An aspartate sits on a strand of the glycine cleavage system H protein, offering a negative charge beside a run of small alanines. That protein is our target, and the binder is a nanobody whose CDR3 lies against this strand and a nearby helix, while CDR2 meets neighbouring loops.

Target: MTTMYTPDHEWINIEDHEAATVGITLHAQDALGDVVFVDLPEVGRSFKKGEVAGVVESVKAAADIYMPVSGEVVEVNEALRADPSLANSDPLGNGWFFKVHVADMAEFEQLMDGPAYDVLVKNG

Starting nanobody: EVQLVESGGGLVQPGGSLRLSCAASGFTINNFPMSWVRQAPGKGLEWIGRIRPSGFTDYNPSLQSLVTISRDNSKNTLYLQMNSLRAEDTATYYCARHALMGREMDYWGQGTTVTVSS

Folding the sequences together gives this model.
């Protein structure tokens, strides 16, 4: 089980199996405030790393959600679509956004680990 | 306080190149998405492009072959490289900071003027 981070404040987590789970960090949901709407990607679409895959809207702002790694979306969190406040209450768990089949594991391995992400957040 | 100060504008001949700078203070430039925007005399605002904290850049498709956005994190400075300049590129050029993860631009510089004329 390995969790990596992007400088754009997404997390991506891989278990024993191929599909990786993607969501927004505690820092991101705190900065956004109360999330009221999510626009999740279509299952079956492929994206390149850095491409816009979705949108999160809060009472304060709209933000793009970028693909942390190149891959194909294989699942979206329908519970989050129905209750966007899960992004605030449980961003690292039940507030996950979508799952991807990772096309290039080197892209995953090059992301920020937890200590590196913590440094970025503290400096920002 | 957050401040953005553009510089490097001036008179340049058609076909020339110019690099604009945007010095940031009050925040760490690589933690926010940053954009360049221009306004030609008598026209509305035209978005040029953006650099994200990740380093990815996005450009207005009509301009992407002519411009490159970069940054120097050690100097907390954003750059816009412009090549093959034409009279139509005459404008005031602004840098702007986006809200964290957001699409909204919350801080703007005062602008630097570029005139392309023979």
């Amino acid at each position: 089980m390995t969790t990596m981070y992007t400088p754009d404040h997404e997390w991506i987590n891989i278990e024993d199996h191929e599909a990786a789970t993607v969501g927004i960090t505690l820092h991101a949901q705190d900065a956004l405030g109360d999330v009221v709407f999510v626009d999740l990607p279509e299952v079956g679409r492929s994206f390149k790393k850095g491409e816009v895959a979705g949108v999160v809207e809060s009472v304060k702002a709209a933000a793009d959600i970028y693909m942390p790694v190149s891959g194909e979306v294989v699942e979206v969190n329908e519970a989050l679509r129905a209750d966007p406040s899960l992004a605030n209450s449980d961003p690292l768990g039940n507030g996950w956004f979508f799952k991807v089949h990772v096309a290039d594991m080197a892209e995953f391995e090059q992301l920020m680990d937890g200590p590196a992400y913590d440094v970025l957040v503290k400096n920002g | 306080e957050v401040q953005l100060v553009e510089s490097g504008g001036g008179l340049v001949q058609p076909g020339g190149s110019l690099r604009l700078s945007c010095a940031a203070s009050g925040f760490t430039i690589n933690n926010f998405p940053m954009s360049w925007v221009r306004q030609a005399p008598g026209k509305g605002l035209e978005w040029i492009g953006r650099i994200r904290p990740s380093g990815f850049t996005d450009y207005n498709p009509s301009l992407q072959s002519l411009v490159t956005i970069s940054r120097d994190n050690s100097k907390n400075t954003l750059y816009l490289q412009m090549n093959s300049l034409r009279a139509e590129d005459t404008a005031t050029y602004y840098c702007a900071r986006h809200a964290l993860m957001g699409r909204e631009m919350d801080y703007w510089g005062q602008g630097t003027t570029v005139t392309v004329s023979s």

All structures and binding outcomes here are computational estimates, and none has been measured. Residues are numbered sequentially along each chain, not by an antibody scheme, and the target's aspartate is D64. Each variant is built on the best design so far and compared with it.

How do S54N and R103W alter the interaction between binder and target?

Prediction: The interaction is greatly diminished, and the starting design stays. Binder S54 in CDR2 rests on target P7 and hydrogen-bonds to D8, while binder R103 in CDR3 pairs backbones with target A62 and forms a salt bridge with D64. Tryptophan cannot supply that charge, but the variant has no reliable pose, so either mutation could be responsible.

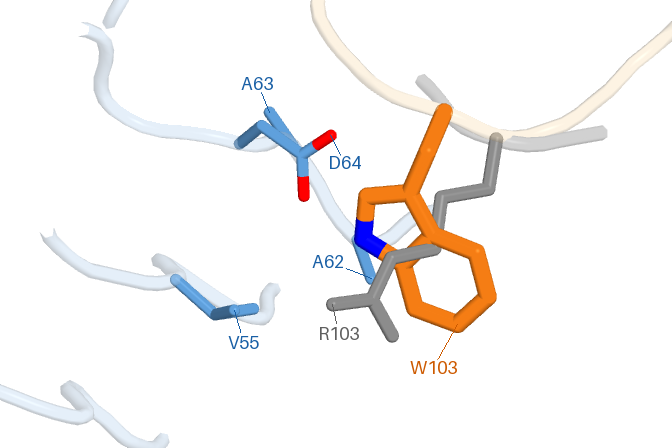
R103W beside target V55, A62, A63 and D64, with the old side chain gray, the new one orange and target residues blue. Only one of the repeated predictions is pictured each time, with dashes for its possible hydrogen bonds; a bond that most other predictions lack is treated as absent in the text.

Do F56W and L100I make this a better or a worse binder?

Prediction: A much worse binder, so neither is kept. Binder F56 in CDR2 lies against target K49 and G50, and binder L100 in CDR3 against target H9 and H27. The variant cannot be placed with confidence. Both mutations preserve hydrophobic character, which suggests that shape matters at one or both sites.

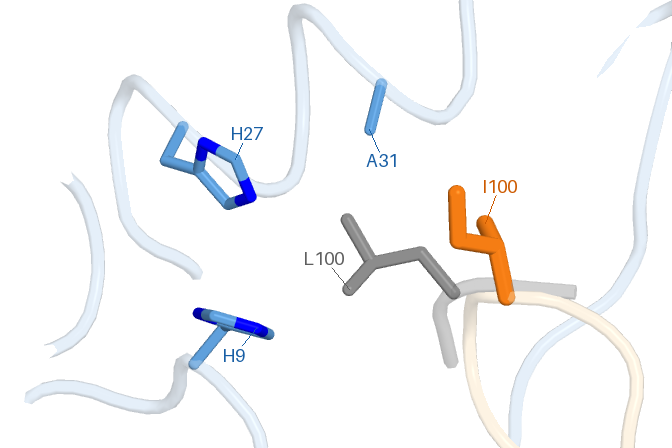
L100I near target H9, H27 and A31.

Would F32Y and G102S be worth keeping for binding?

Prediction: Yes, binding improves, and both carry forward. In CDR1, F32 has no lasting contact, whereas Y32 grazes target G124. In CDR3, G102 brushes target A62 and A63, and serine extends that light touch to A61. Such small changes do not clearly explain the gain, and neither mutation can take sole credit.

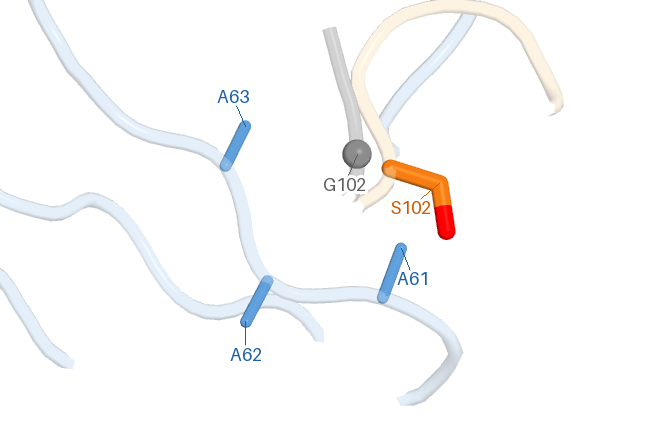
G102S alongside target A61, A62 and A63.

With S54G and L100P, is binding increased, decreased or unchanged?

Prediction: Decreased, and the pair is dropped. Glycine loses the serine's hydrogen bond to target D8 and only skims P7. Proline gives up the leucine's packing, which now involves target H27 and A31. Binder N31 also loses a hydrogen bond to the backbone of target N123. New salt bridges, from binder R50 to target D64 and binder R52 to target D8, apparently do not compensate.

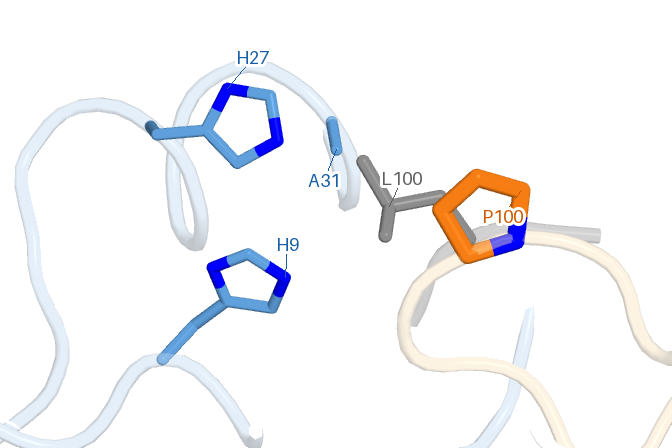
L100P with target H9, H27 and A31.

What do Y32D and M101N do to the strength of the complex?

Prediction: They weaken it sharply and are discarded. Binder Y32 only grazes target G124, but M101 in CDR3 nestles among target H9, A28, A31, L32 and A63. No dependable pose emerges for the variant. A short, polar asparagine probably suits that largely nonpolar patch poorly, though the new charge at binder position 32 may also hurt.

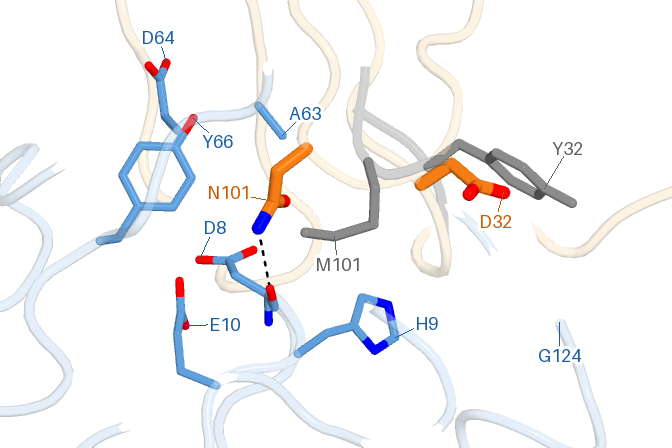
M101N and Y32D with target D8, H9, E10, A63, D64, Y66 and G124.

Are R52V and L100F a gain-of-affinity pair?

Prediction: No, they reduce affinity, and neither is adopted. In CDR2, valine retains the contact R52 makes with target Y66 but loses its hydrogen bond to the G50 backbone. Binder F100 adds target H9 to the leucine's H27 and A31. Elsewhere, binder R50 gains a salt bridge to target D64 and binder R103 settles against that aspartate, while binder N31 loses its bond to target N123. The lost hydrogen bonds may outweigh the additions.

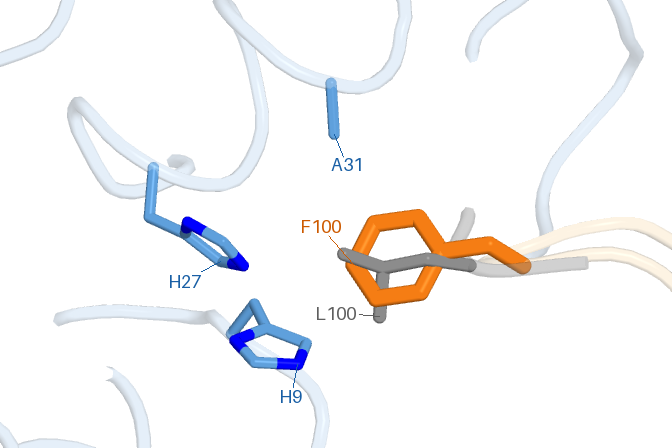
L100F beside target H9, H27 and A31.

How does the interaction change with S54R and L100V?

Prediction: It is severely diminished, so both are set aside. The variant has no convincing pose. Arginine may be too long for the spot where serine meets target P7 and D8, and valine may be too short to reach target H27 and A31 as leucine does.

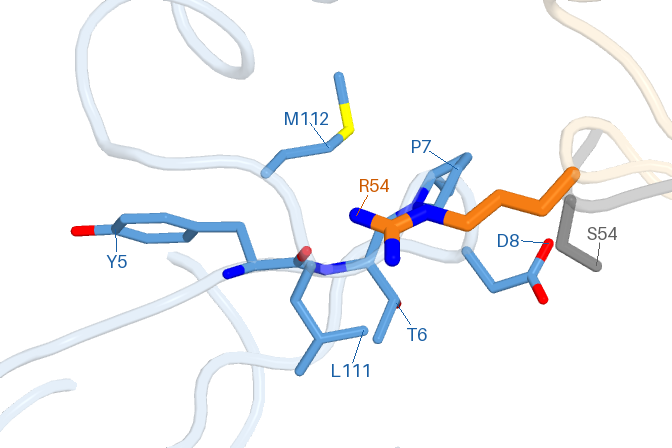
S54R, laid onto the earlier design's pose, near target Y5, T6, P7, D8, L111 and M112.

Is the binder better or worse with A99E and R103Y?

Prediction: Better, and both join F32Y and G102S in the best design so far. Binder Y103 keeps the backbone hydrogen bond to target A62, lies along A62, A63 and D64, and hydrogen-bonds to D64. The salt bridge to that aspartate passes to binder R50, while binder L100 loosens from target A31. A flat ring plausibly suits this alanine-rich stretch. Position 99 in CDR3 makes no steady contact before or after, but an indirect contribution remains possible.

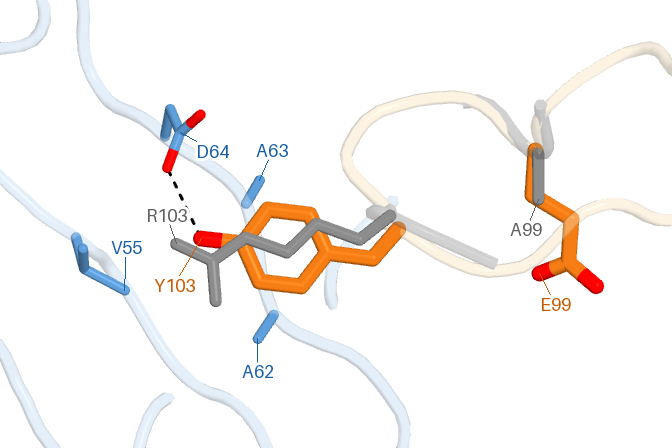
R103Y and A99E with target V55, A62, A63 and D64.

If F56Y and Y103R were adopted, would binding benefit?

Prediction: No, binding declines steeply, so F56 and Y103 stay. Binder Y56 still covers target K49 and G50 and adds a hydrogen bond to the K49 backbone. Binder R103 keeps the backbone bond, touches target V55 and A62, and trades the ring's contacts with A63 and D64 for a salt bridge to D64. Lost ring packing may contribute, but the contacts hardly explain so large a drop.

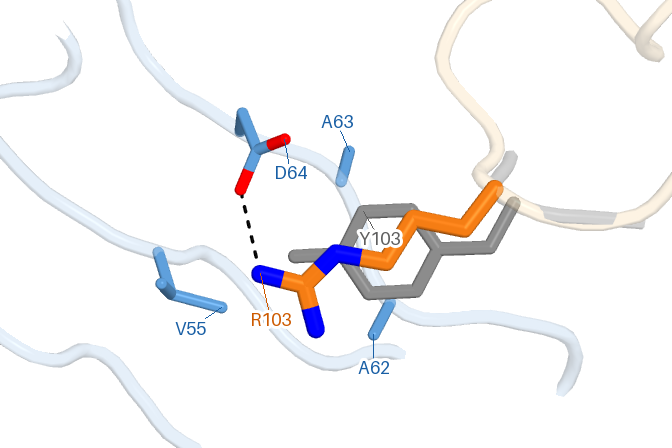
Y103R near target V55, A62, A63 and D64.

Do S54N and Y103L leave binding increased, decreased or unchanged?

Prediction: Greatly decreased, and neither carries forward. In the best design so far, binder S54 holds target D8 through both backbone and side-chain hydrogen bonds, a geometry the longer asparagine may disturb. Leucine lacks the ring and hydroxyl that binder Y103 presents to target D64. Without a trustworthy pose, both explanations are tentative.

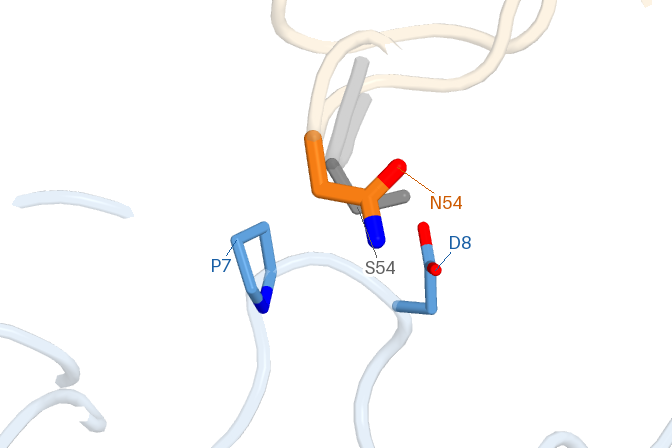
S54N, laid onto the earlier design's pose, beside target P7 and D8.

What happens to the strength of the complex with S54V and Y103F?

Prediction: It falls a long way, and the pair is rejected. Each mutation removes a hydroxyl from a residue that bonds to a target aspartate, D8 for the serine and D64 for the tyrosine. The variant cannot be positioned reliably, and since both change together, we cannot tell whether the ring alone would suffice.

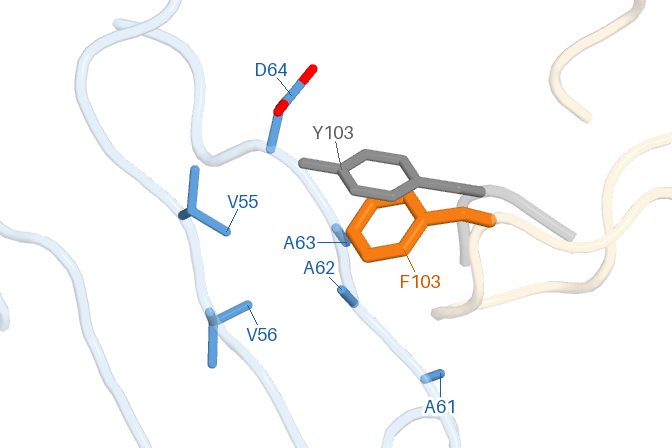
Y103F, laid onto the earlier design's pose, among target V55, V56 and A61 to D64.

Do P53K and L100Y bring a gain in affinity?

Prediction: No, affinity drops substantially, and both are left behind. P53 in CDR2 rests against target P7, while binder L100 by now only brushes target H9, H27 and A31. The variant's placement is uncertain. Lysine may cost the loop both rigidity and a snug proline contact, and tyrosine may fit poorly by the histidines.

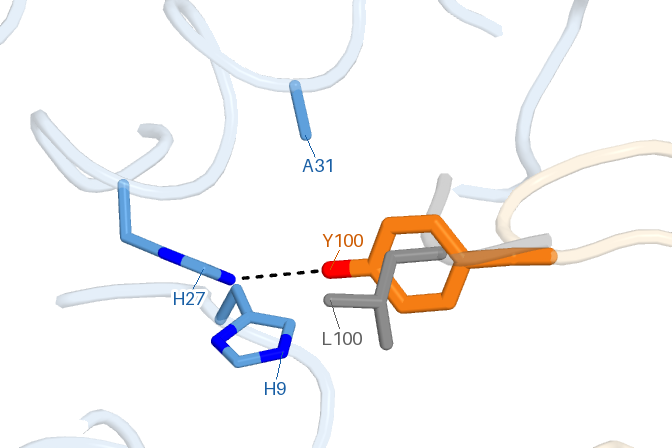
L100Y with target H9, H27 and A31.

How do S54R and F56D affect the interaction?

Prediction: It is strongly diminished, so the best design so far stands. There is no credible pose to inspect. Arginine could crowd the serine's place at target P7 and D8, and aspartate, despite the nearby positive charge of target K49, lacks the broad face that phenylalanine lays over K49 and G50.

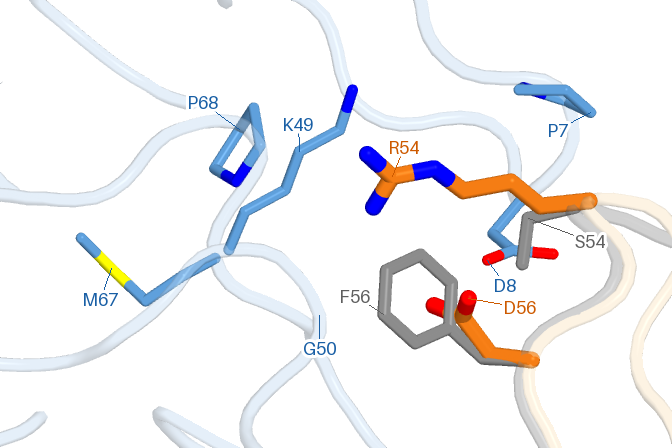
S54R and F56D, laid onto the earlier design's pose, with target P7, D8, K49, G50, M67 and P68.

Would M101I and S102Q give a better or a worse binder?

Prediction: A far worse one, and neither is retained. Branched isoleucine may not follow flexible methionine into the patch around target H9, A28 and L32. Glutamine may be too large where serine skims target A61 to A63. The variant finds no clear pose to test either idea.

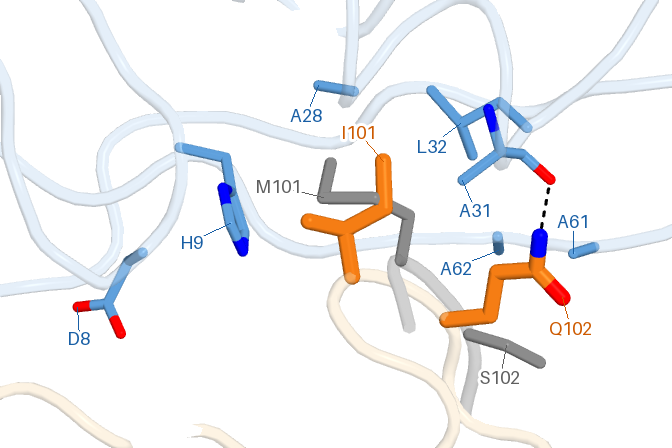
M101I and S102Q among target D8, H9, A28, A31, L32, A61 and A62.

Are S54G and Y103R worth keeping for binding?

Prediction: No, binding declines heavily. Glycine loses the hydrogen bonds to target D8 and scarcely reaches P7. Arginine holds on to target A62 and forms a salt bridge with D64, but gives up the tyrosine's packing on A63 and D64. Binder R52 switches from resting on target D8 to a salt bridge with it, which evidently does not make up the difference.

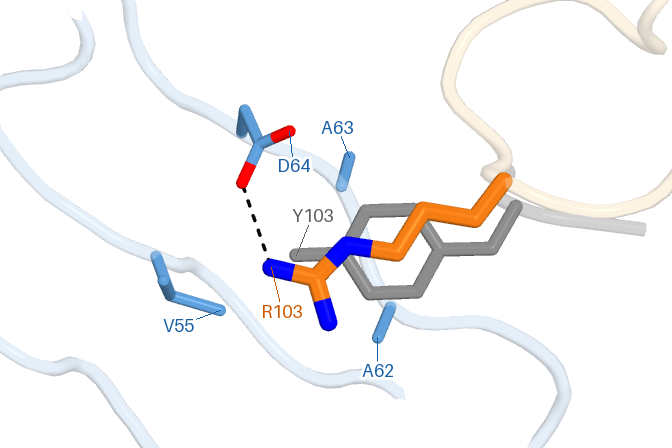
Y103R alongside target V55, A62, A63 and D64.

The best design overall carries F32Y, A99E, G102S and R103Y. It is predicted to bind far better than the starting nanobody, with moderate confidence in its modelled interface.

Final nanobody: EVQLVESGGGLVQPGGSLRLSCAASGFTINNYPMSWVRQAPGKGLEWIGRIRPSGFTDYNPSLQSLVTISRDNSKNTLYLQMNSLRAEDTATYYCARHELMSYEMDYWGQGTTVTVSS

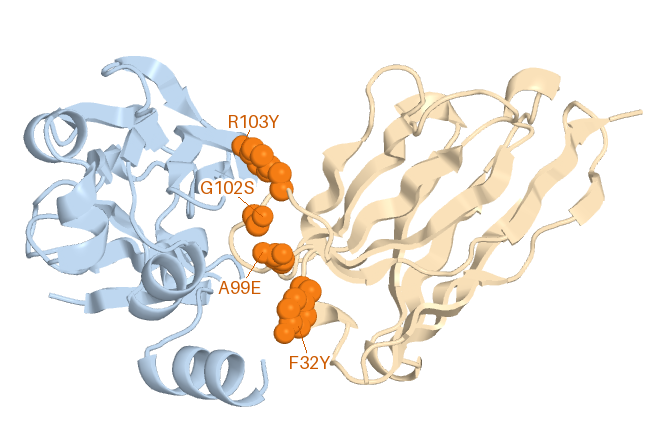
The whole final complex, with the target pale blue, the binder pale orange and the side chains that differ from the start as orange spheres.

So what does this target want? In CDR3, the predictions favor a flexible, hydrophobic M101 for the patch formed by target H9, A28, A31, L32 and A63, followed by a small S102. They favor tyrosine at 103, in the company of E99, to pair backbones with target A62, cover the strand and hydrogen-bond to D64, while binder R50 supplies the countercharge.

In CDR2, they favor R52 reaching the backbone of target G50, P53 against target P7, a small hydroxyl-bearing S54 at target D8, and an aromatic F56 over target K49 and G50. In CDR1, N31 rests on target G124, and Y32 hydrogen-bonds to its backbone in the final model.

Mutations come in pairs throughout, so these individual preferences are inferences. Still, every variant that replaces binder S54, L100, F56, M101 or Y103 is predicted to bind worse, even though L100 ends up with only light contact. The predictions argue against disturbing those positions, and against trading close packing and hydrogen bonds for extra salt bridges.